The starting design is a 93-residue helical minibinder that lays its third and fourth helices against a type II toxin-antitoxin RelE/ParE family toxin from Limosilactobacillus ingluviei. Every structure and outcome here is a computed view of the interface, not a laboratory result.

Target sequence: MEVNYYHDQHGKSEIGEFIDRLAHSSQKQDVAVLKKLAYQIELLKGLGTNLGMPQAKFLKGYRHKLWELRPLPERVFYTTWDGKAFLLVSHYTKKQNKTDPRQIERALNLIDDWERRHRNG

Starting binder: DKFSVADFEKMFKELLSAVKSAQKGGNKKELEKMVKKLKSMSFEDLLKLLSYVVSVFEKEFDNGSASDEEEDEVIQRVIRILLELLREKKASQ

Computed backbone of the complex, before any changes:
Amino acid sequence: MEVNYYHDQHGKSEIGEFIDRLAHSSQKQDVAVLKKLAYQIELLKGLGTNLGMPQAKFLKGYRHKLWELRPLPERVFYTTWDGKAFLLVSHYTKKQNKTDPRQIERALNLIDDWERRHRNG
Amino acid sequence: DKFSVADFEKMFKELLSAVKSAQKGGNKKELEKMVKKLKSMSFEDLLKLLSYVVSVFEKEFDNGSASDEEEDEVIQRVIRILLELLREKKASQ
Repeated sequence: MEVNYYHDQHGKSEIGEFIDRLAHSSQKQDVAVLKKLAYQIELLKGLGTNLGMPQAKFLKGYRHKLWELRPLPERVFYTTWDGKAFLLVSHYTKKQNKTDPRQIERALNLIDDWERRHRNG
Repeated sequence: DKFSVADFEKMFKELLSAVKSAQKGGNKKELEKMVKKLKSMSFEDLLKLLSYVVSVFEKEFDNGSASDEEEDEVIQRVIRILLELLREKKASQ
């Protein structure tokens, strides 16, 4: 399956910028996150919705189907789009064991925006 | 669960050894034996084994441990084998 990045109406992609920052960092933690994220994206392409813990987690009970990739300590939210692709929408650094509800709502709002702008296609 | 973490660790070590033997000496006996064993596993158990192997690989990134490029390639080969087997099992279901 394909994996695409959310971008806003101006072409700005939080995920694209995140990956770019990691790729230009010499920090050990950032190098590790980039390697984990790259590998998890490859697994997502190959396994689709069968990808699970500890690399990915389904987040139950929201208005969109929502998962998180786990390139720890980072989280990357994603959803299905157009029945055949995944859409990576946002990321955050998890400081506690619980997923931050505000980060979930932000991800859902980005998915709303994406669907509104891509409704025909 | 049918398999413990220790079972997955043993399977991973055996699979690593089998891939190394196939690559270095062209001796595919161990790899063929391991592939037969993996094919007999359920889809769910094979997914769990894959997740275990990937988790071990990811922990090496955190530690900055001296995994060399050759060892990384062997582990990636193991992961590709597991992914192919999972794809085949899904197609037969």

Binder helix 3 runs along the target's K36, Y39, Q40, L43 and L47 and reaches loop residues N50 and Q55. Helix 4 adds packing against the target's Y39, L43 and L47. Each step edits the parent, the best design so far.

## Step 1: V54M + L83A

Predicted binding after V54M + L83A is sharply reduced. In the parent, V54 on helix 3 meets the target's Y39, L43 and Q55, while L83 on helix 4 covers its L43 and L47. The variant has no reliable placement. Alanine may leave that hydrophobic patch uncovered, but the edits are not separated here.

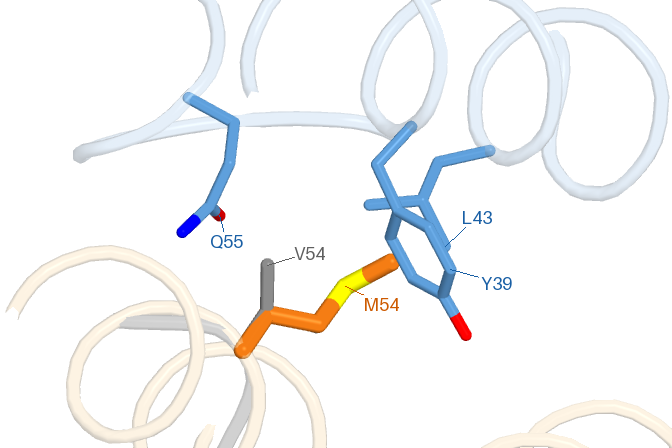
V54M near target Y39, L43 and Q55, overlaid on the parent's pose, with the old side chain gray, the new one orange and target residues blue. Here and below, any dashes link polar atoms that lie close in one sampled model; the description keeps to bonds found in a majority of the models.

## Step 2: F43L + F61A + D62N + Q76I

After F43L + F61A + D62N + Q76I, the binder is predicted to hold on more loosely than the parent. Its position becomes uncertain. The edits shrink side chains resting on the target's N50 and A32, K35 and K36, remove the charge paired with K36, and alter a neighbor of Y39. Any could contribute.

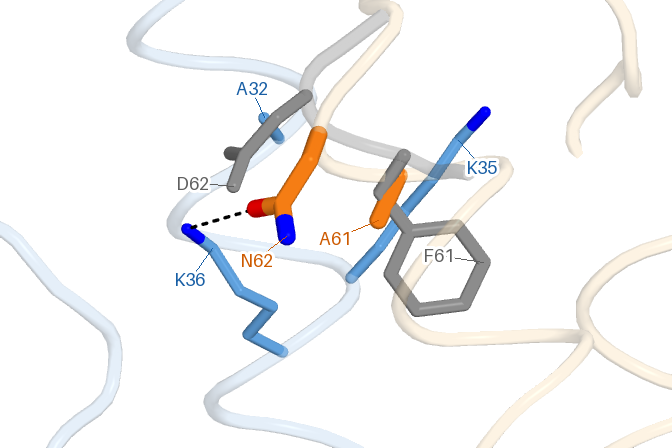
F61A and D62N beside target A32, K35 and K36.

## Step 3: Q76E + L86A

Grafting Q76E + L86A onto the parent improves its modelled grip. On helix 4, Q76 only leans on the target's Y39, whereas E76 also hydrogen-bonds to it, as suits a carboxylate near a tyrosine hydroxyl. Position 86 grazes target L47 before and after. The new bond is a plausible cause, though not an isolated one. Both edits are carried forward.

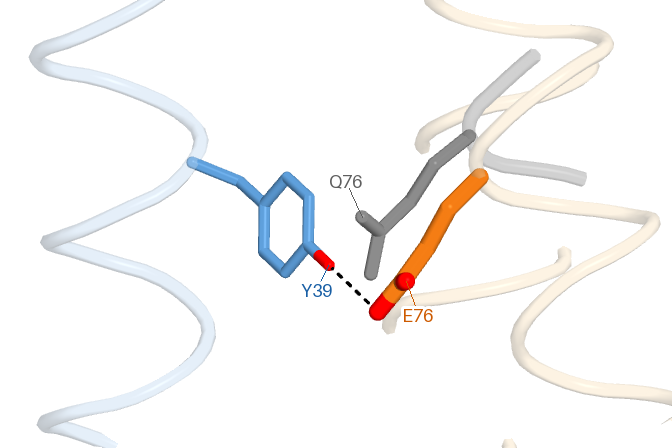
Q76E beside target Y39.

## Step 4: E58M

The computed verdict on E58M is detrimental. On helix 3, E58 rests against the target's K36 and hydrogen-bonds to Q40. Methionine touches both, along with Y39 and Q55, but forfeits the bond, and binder S51 loses its bond to target Q55. Broader packing apparently cannot replace these polar contacts.

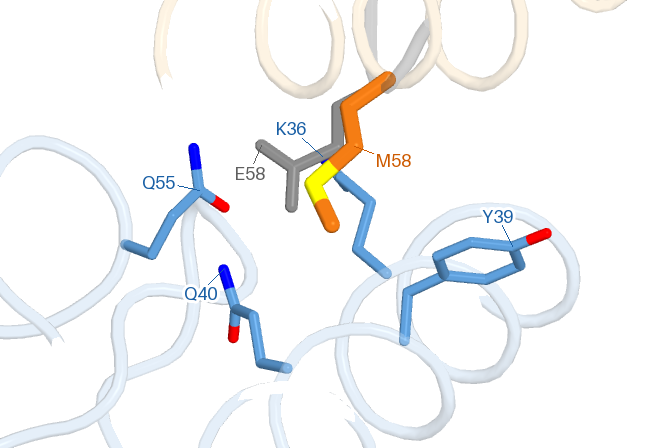
E58M among target K36, Y39, Q40 and Q55.

## Step 5: V54M

With V54M, predicted binding comes out far stronger than for the parent. Valine here reaches only the target's L43 and Q55, while the longer, flexible methionine also reaches Y39, probably filling the space among them. The edit is kept. It also casts suspicion on L83A in step 1, although that parent was different.

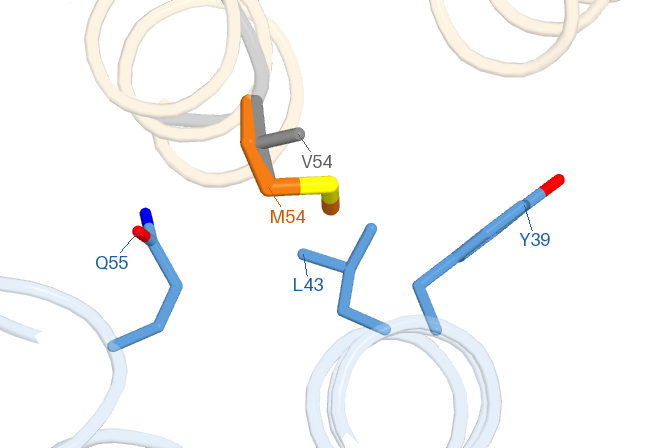
V54M among target Y39, L43 and Q55.

## Step 6: F57Y

F57Y is expected to weaken binding. Either ring on helix 3 lies against the target's Y39, and the added hydroxyl gains no bond to the target. The contacts do not explain the loss.

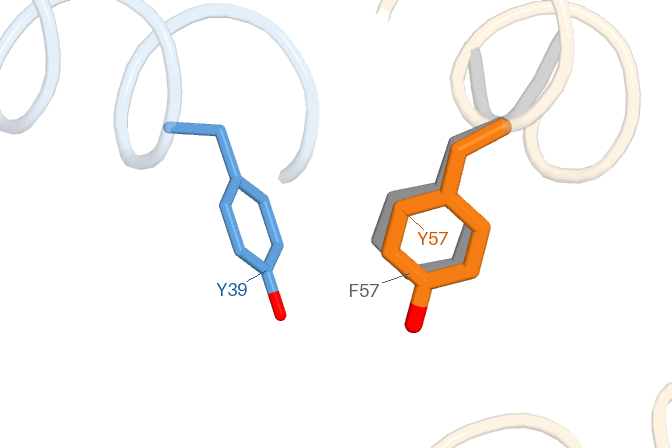
F57Y beside target Y39.

## Step 7: R87E + K90R

Binding after R87E + K90R is predicted to be reduced. Position 87, late in helix 4, stays against the target's G46 despite its reversed charge. K90 only brushes target L47 and N50, whereas R90 hydrogen-bonds to the G46 backbone. Binder E58 also gains a bond to target Q55, so the contacts leave the decline unexplained.

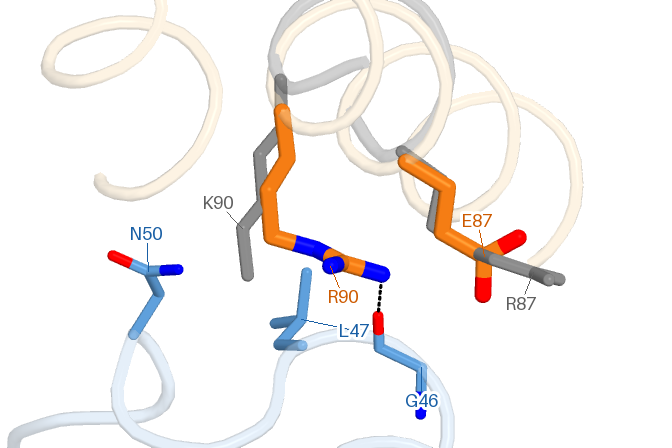
K90R and R87E near target G46, L47 and N50.

## Step 8: M54W + G64D + R87Q + K90S

After M54W + G64D + R87Q + K90S, the modelled hold is much looser, with no dependable docking. Tryptophan may be too bulky for the space methionine fills among the target's Y39, L43 and Q55. However, the binder also loses a loop glycine near target K28 and two positive charges on helix 4.

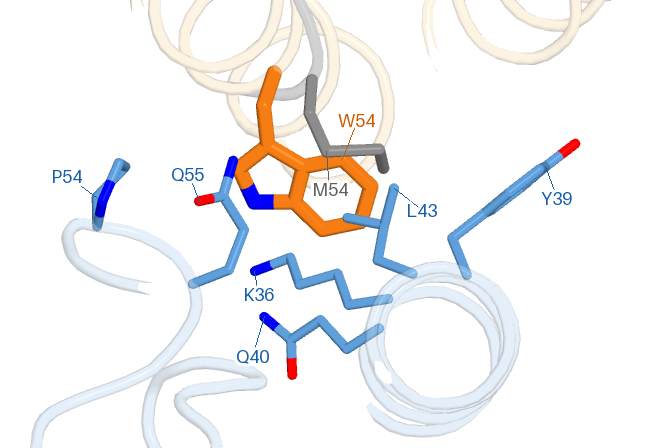
M54W with target K36, Y39, Q40, L43, P54 and Q55.

## Step 9: S51L + F57Y + F61H + D62M

Adding S51L + F57Y + F61H + D62M greatly loosens the predicted grip, and the binder finds no settled position. Leucine cannot make serine's hydrogen bond to target Q55, nor methionine aspartate's salt bridge to K36. Both rings facing target Y39 also become more polar. The damage may be cumulative along helix 3.

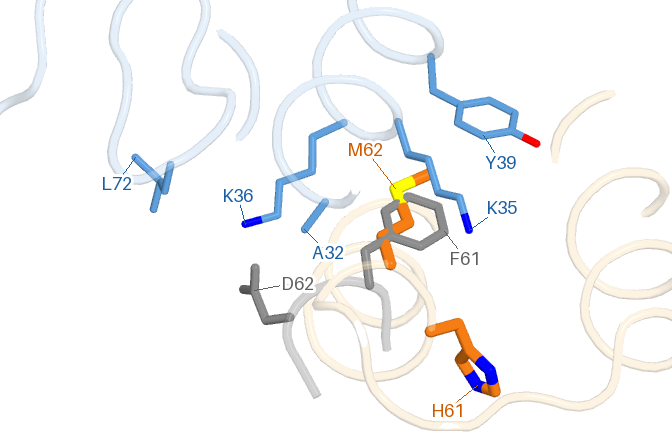
D62M and F61H, overlaid on the parent's pose, with target A32, K35, K36, Y39 and L72.

## Step 10: L47A + S51N + E58R + K90R

L47A + S51N + E58R + K90R is computed to be highly detrimental. No trustworthy arrangement emerges. The binder's L47 loses the bulk that meets the target's own L47, and S51, a partner of target Q55, is enlarged. E58R puts a positive charge beside target K36, where repulsion is plausible but unproven.

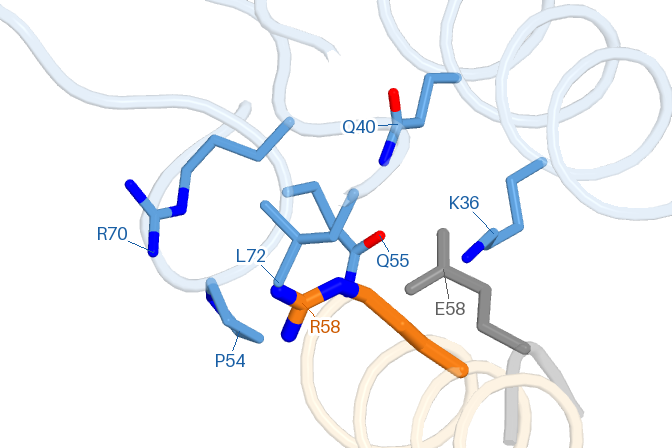
E58R with target K36, Q40, P54, Q55, R70 and L72.

## Step 11: K90R

With K90R, predicted binding is about equal to the parent's. Arginine turns lysine's glancing contact into hydrogen bonds with the target's N50 and the backbone of G46 and L47. These may merely replace bonds to water, and the edit is not kept. By comparison, R87E looks like the liability in step 7.

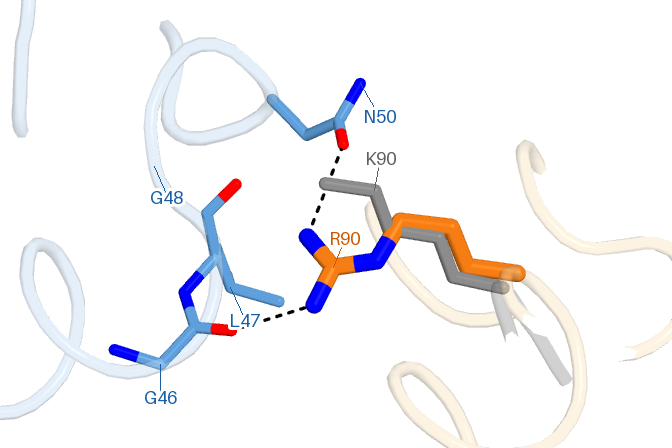
K90R near target G46, L47, G48 and N50.

## Step 12: L15M + L38A + F61L + K90R

L15M + L38A + F61L + K90R is expected to improve binding. Positions 15 and 38, on helices 1 and 2, have no lasting contact with the target. F61 spans the target's A32, K35, K36 and Y39, while leucine retains only K35. R90 bonds to target N50 and the L47 backbone.

Elsewhere, binder S51 gains a hydrogen bond to the target's M53 backbone, E58 bonds to Q55, and F57 reaches K35. The smaller leucine may let helix 3 settle differently, but no single edit can take the credit. All four are carried forward.

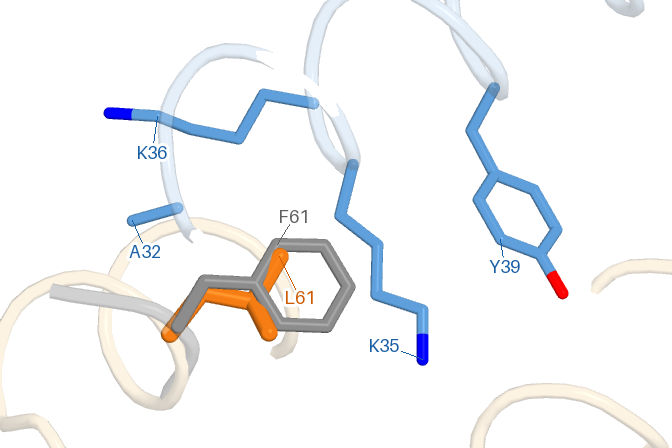
F61L beside target A32, K35, K36 and Y39.

## Step 13: E58M

On the new parent, predicted binding after E58M is reduced. Methionine keeps contact with the target's K36 but gives up glutamate's hydrogen bonds to Q40 and Q55. Binder S51 and S55 also release target Q55, and M54 slips off Y39, suggesting that the glutamate steadies its neighbors.

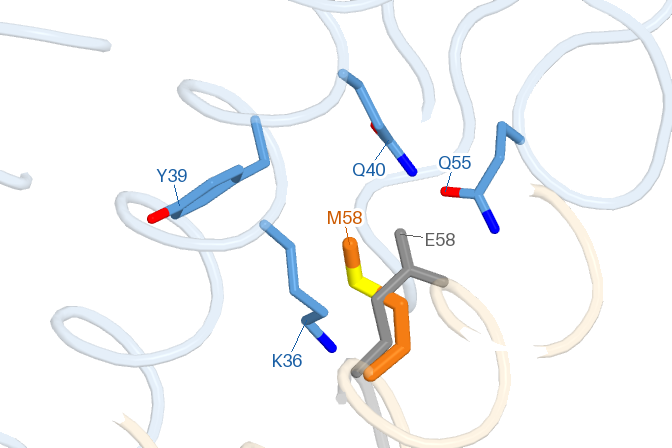
E58M with target K36, Y39, Q40 and Q55.

## Step 14: S4T + E58M

After S4T + E58M, the binder is predicted to hold on less tightly than the parent. Position 4 lies in a loop and engages the target with neither side chain. The bonds to target Q40 and Q55 vanish as in step 13, so E58M probably accounts for the loss.

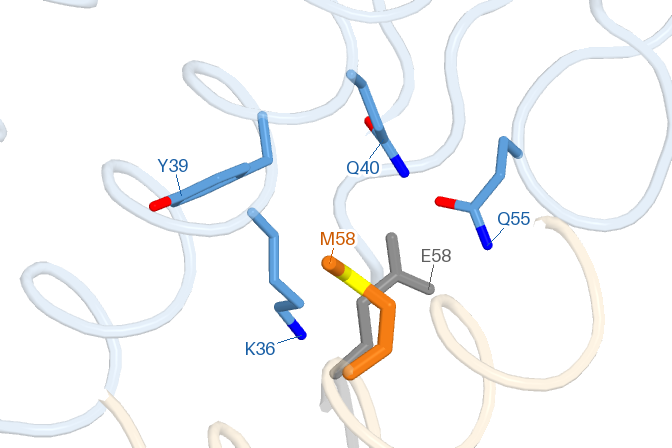
E58M near target K36, Y39, Q40 and Q55.

## Step 15: F57Y + R87E

Grafting on F57Y + R87E leaves the modelled grip about unchanged. Y57 keeps the target's Y39 but loses K35, and E87 remains against G46. Binder L61 gains target A32, while E76 loses its salt bridge to K35 and its bond to Y39. Given steps 6 and 7, the cost of these edits seems to depend on their surroundings. Neither is kept.

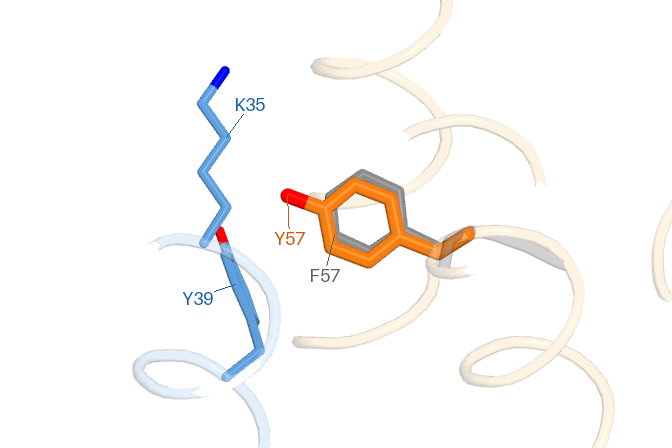
F57Y beside target K35 and Y39.

## Step 16: E58Y + D62G + R80L + R90A

The computed verdict on E58Y + D62G + R80L + R90A is strongly detrimental. The binder cannot be placed with confidence. The edits remove the acids facing the target's K36, Q40 and Q55, along with the helix 4 arginines bonded to its Y39, L47 and N50. Glycine may also destabilize helix 3. Their separate costs are unknown.

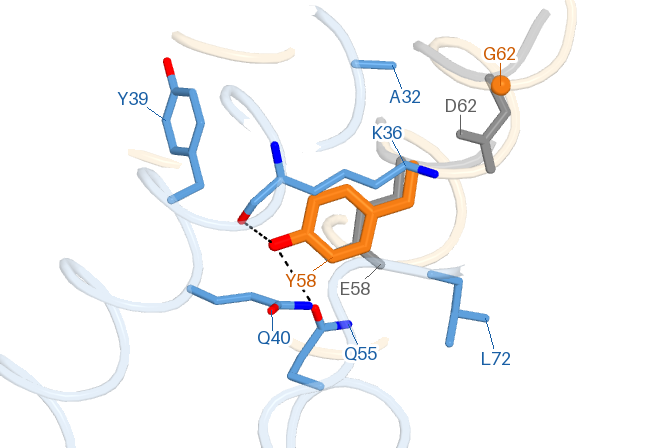
E58Y and D62G with target A32, K36, Y39, Q40, Q55 and L72.

## Step 17: L50N + M54F

With L50N + M54F, predicted binding comes out far weaker. F54 meets the same target residues as methionine (Y39, L43 and Q55), while position 50 trades a light touch on L47 for one on L43. Helix 4 gains contacts with target E42, but binder F57, E58 and I79 lose theirs with K35, Q55 and Y39, respectively. The rigid ring may shift the binder, or asparagine may sit poorly in this hydrophobic stretch.

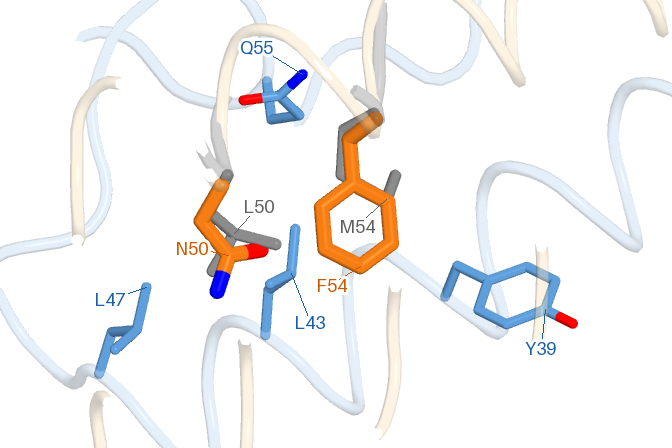
M54F and L50N with target Y39, L43, L47 and Q55.

## Step 18: S51K + L61R

S51K + L61R is expected to weaken binding greatly, and no credible docked structure results. Lysine replaces a small serine bonded to the target's Q55 and M53 backbone, while arginine brings positive charge toward its K35. Crowding and repulsion are both possible causes.

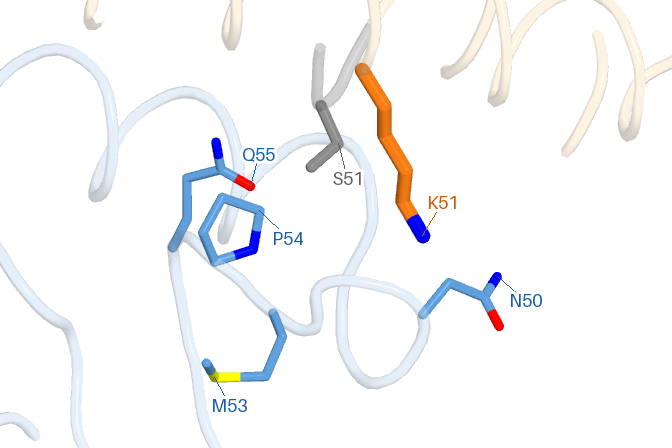
S51K near target N50, M53, P54 and Q55.

## The final design

The best design comes from step 12 and carries L15M + L38A + V54M + F61L + Q76E + L86A + K90R. Its interface is confidently modelled, and its predicted binding is far stronger than the starting design's.

Final binder: DKFSVADFEKMFKEMLSAVKSAQKGGNKKELEKMVKKAKSMSFEDLLKLLSYVMSVFEKELDNGSASDEEEDEVIERVIRILLELAREKRASQ

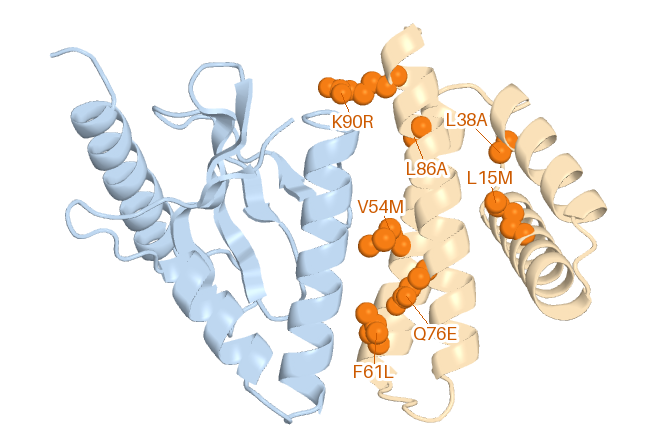
The final complex, with the target pale blue, the binder pale orange and side chains that differ from the start as orange spheres.

## What the target favors

The predictions favor a hydrophobic center with polar partners around it. The clearest preferences are methionine at binder position 54, among the target's Y39, L43 and Q55, and glutamate at 58, bonded to its Q40 and Q55. Binder L47 and L83 cover the target's hydrophobic L43 and L47 patch, while F57, I79, E76 and R80 surround its Y39. Small polar residues at 51 and 55 suit the target's Q55 loop, and acids at 62 and 76 complement its lysines. Leucine suffices at 61, and arginine at 90 adds bonds without a predicted gain of its own.

The predictions argue against methionine at 58 and find no benefit in tyrosine at 57. Less certainly, since these edits come only in combinations, they disfavor aromatic rings at 54, larger residues at 51, alanine at 47 or 83, and positive charge facing the target's K35 and K36.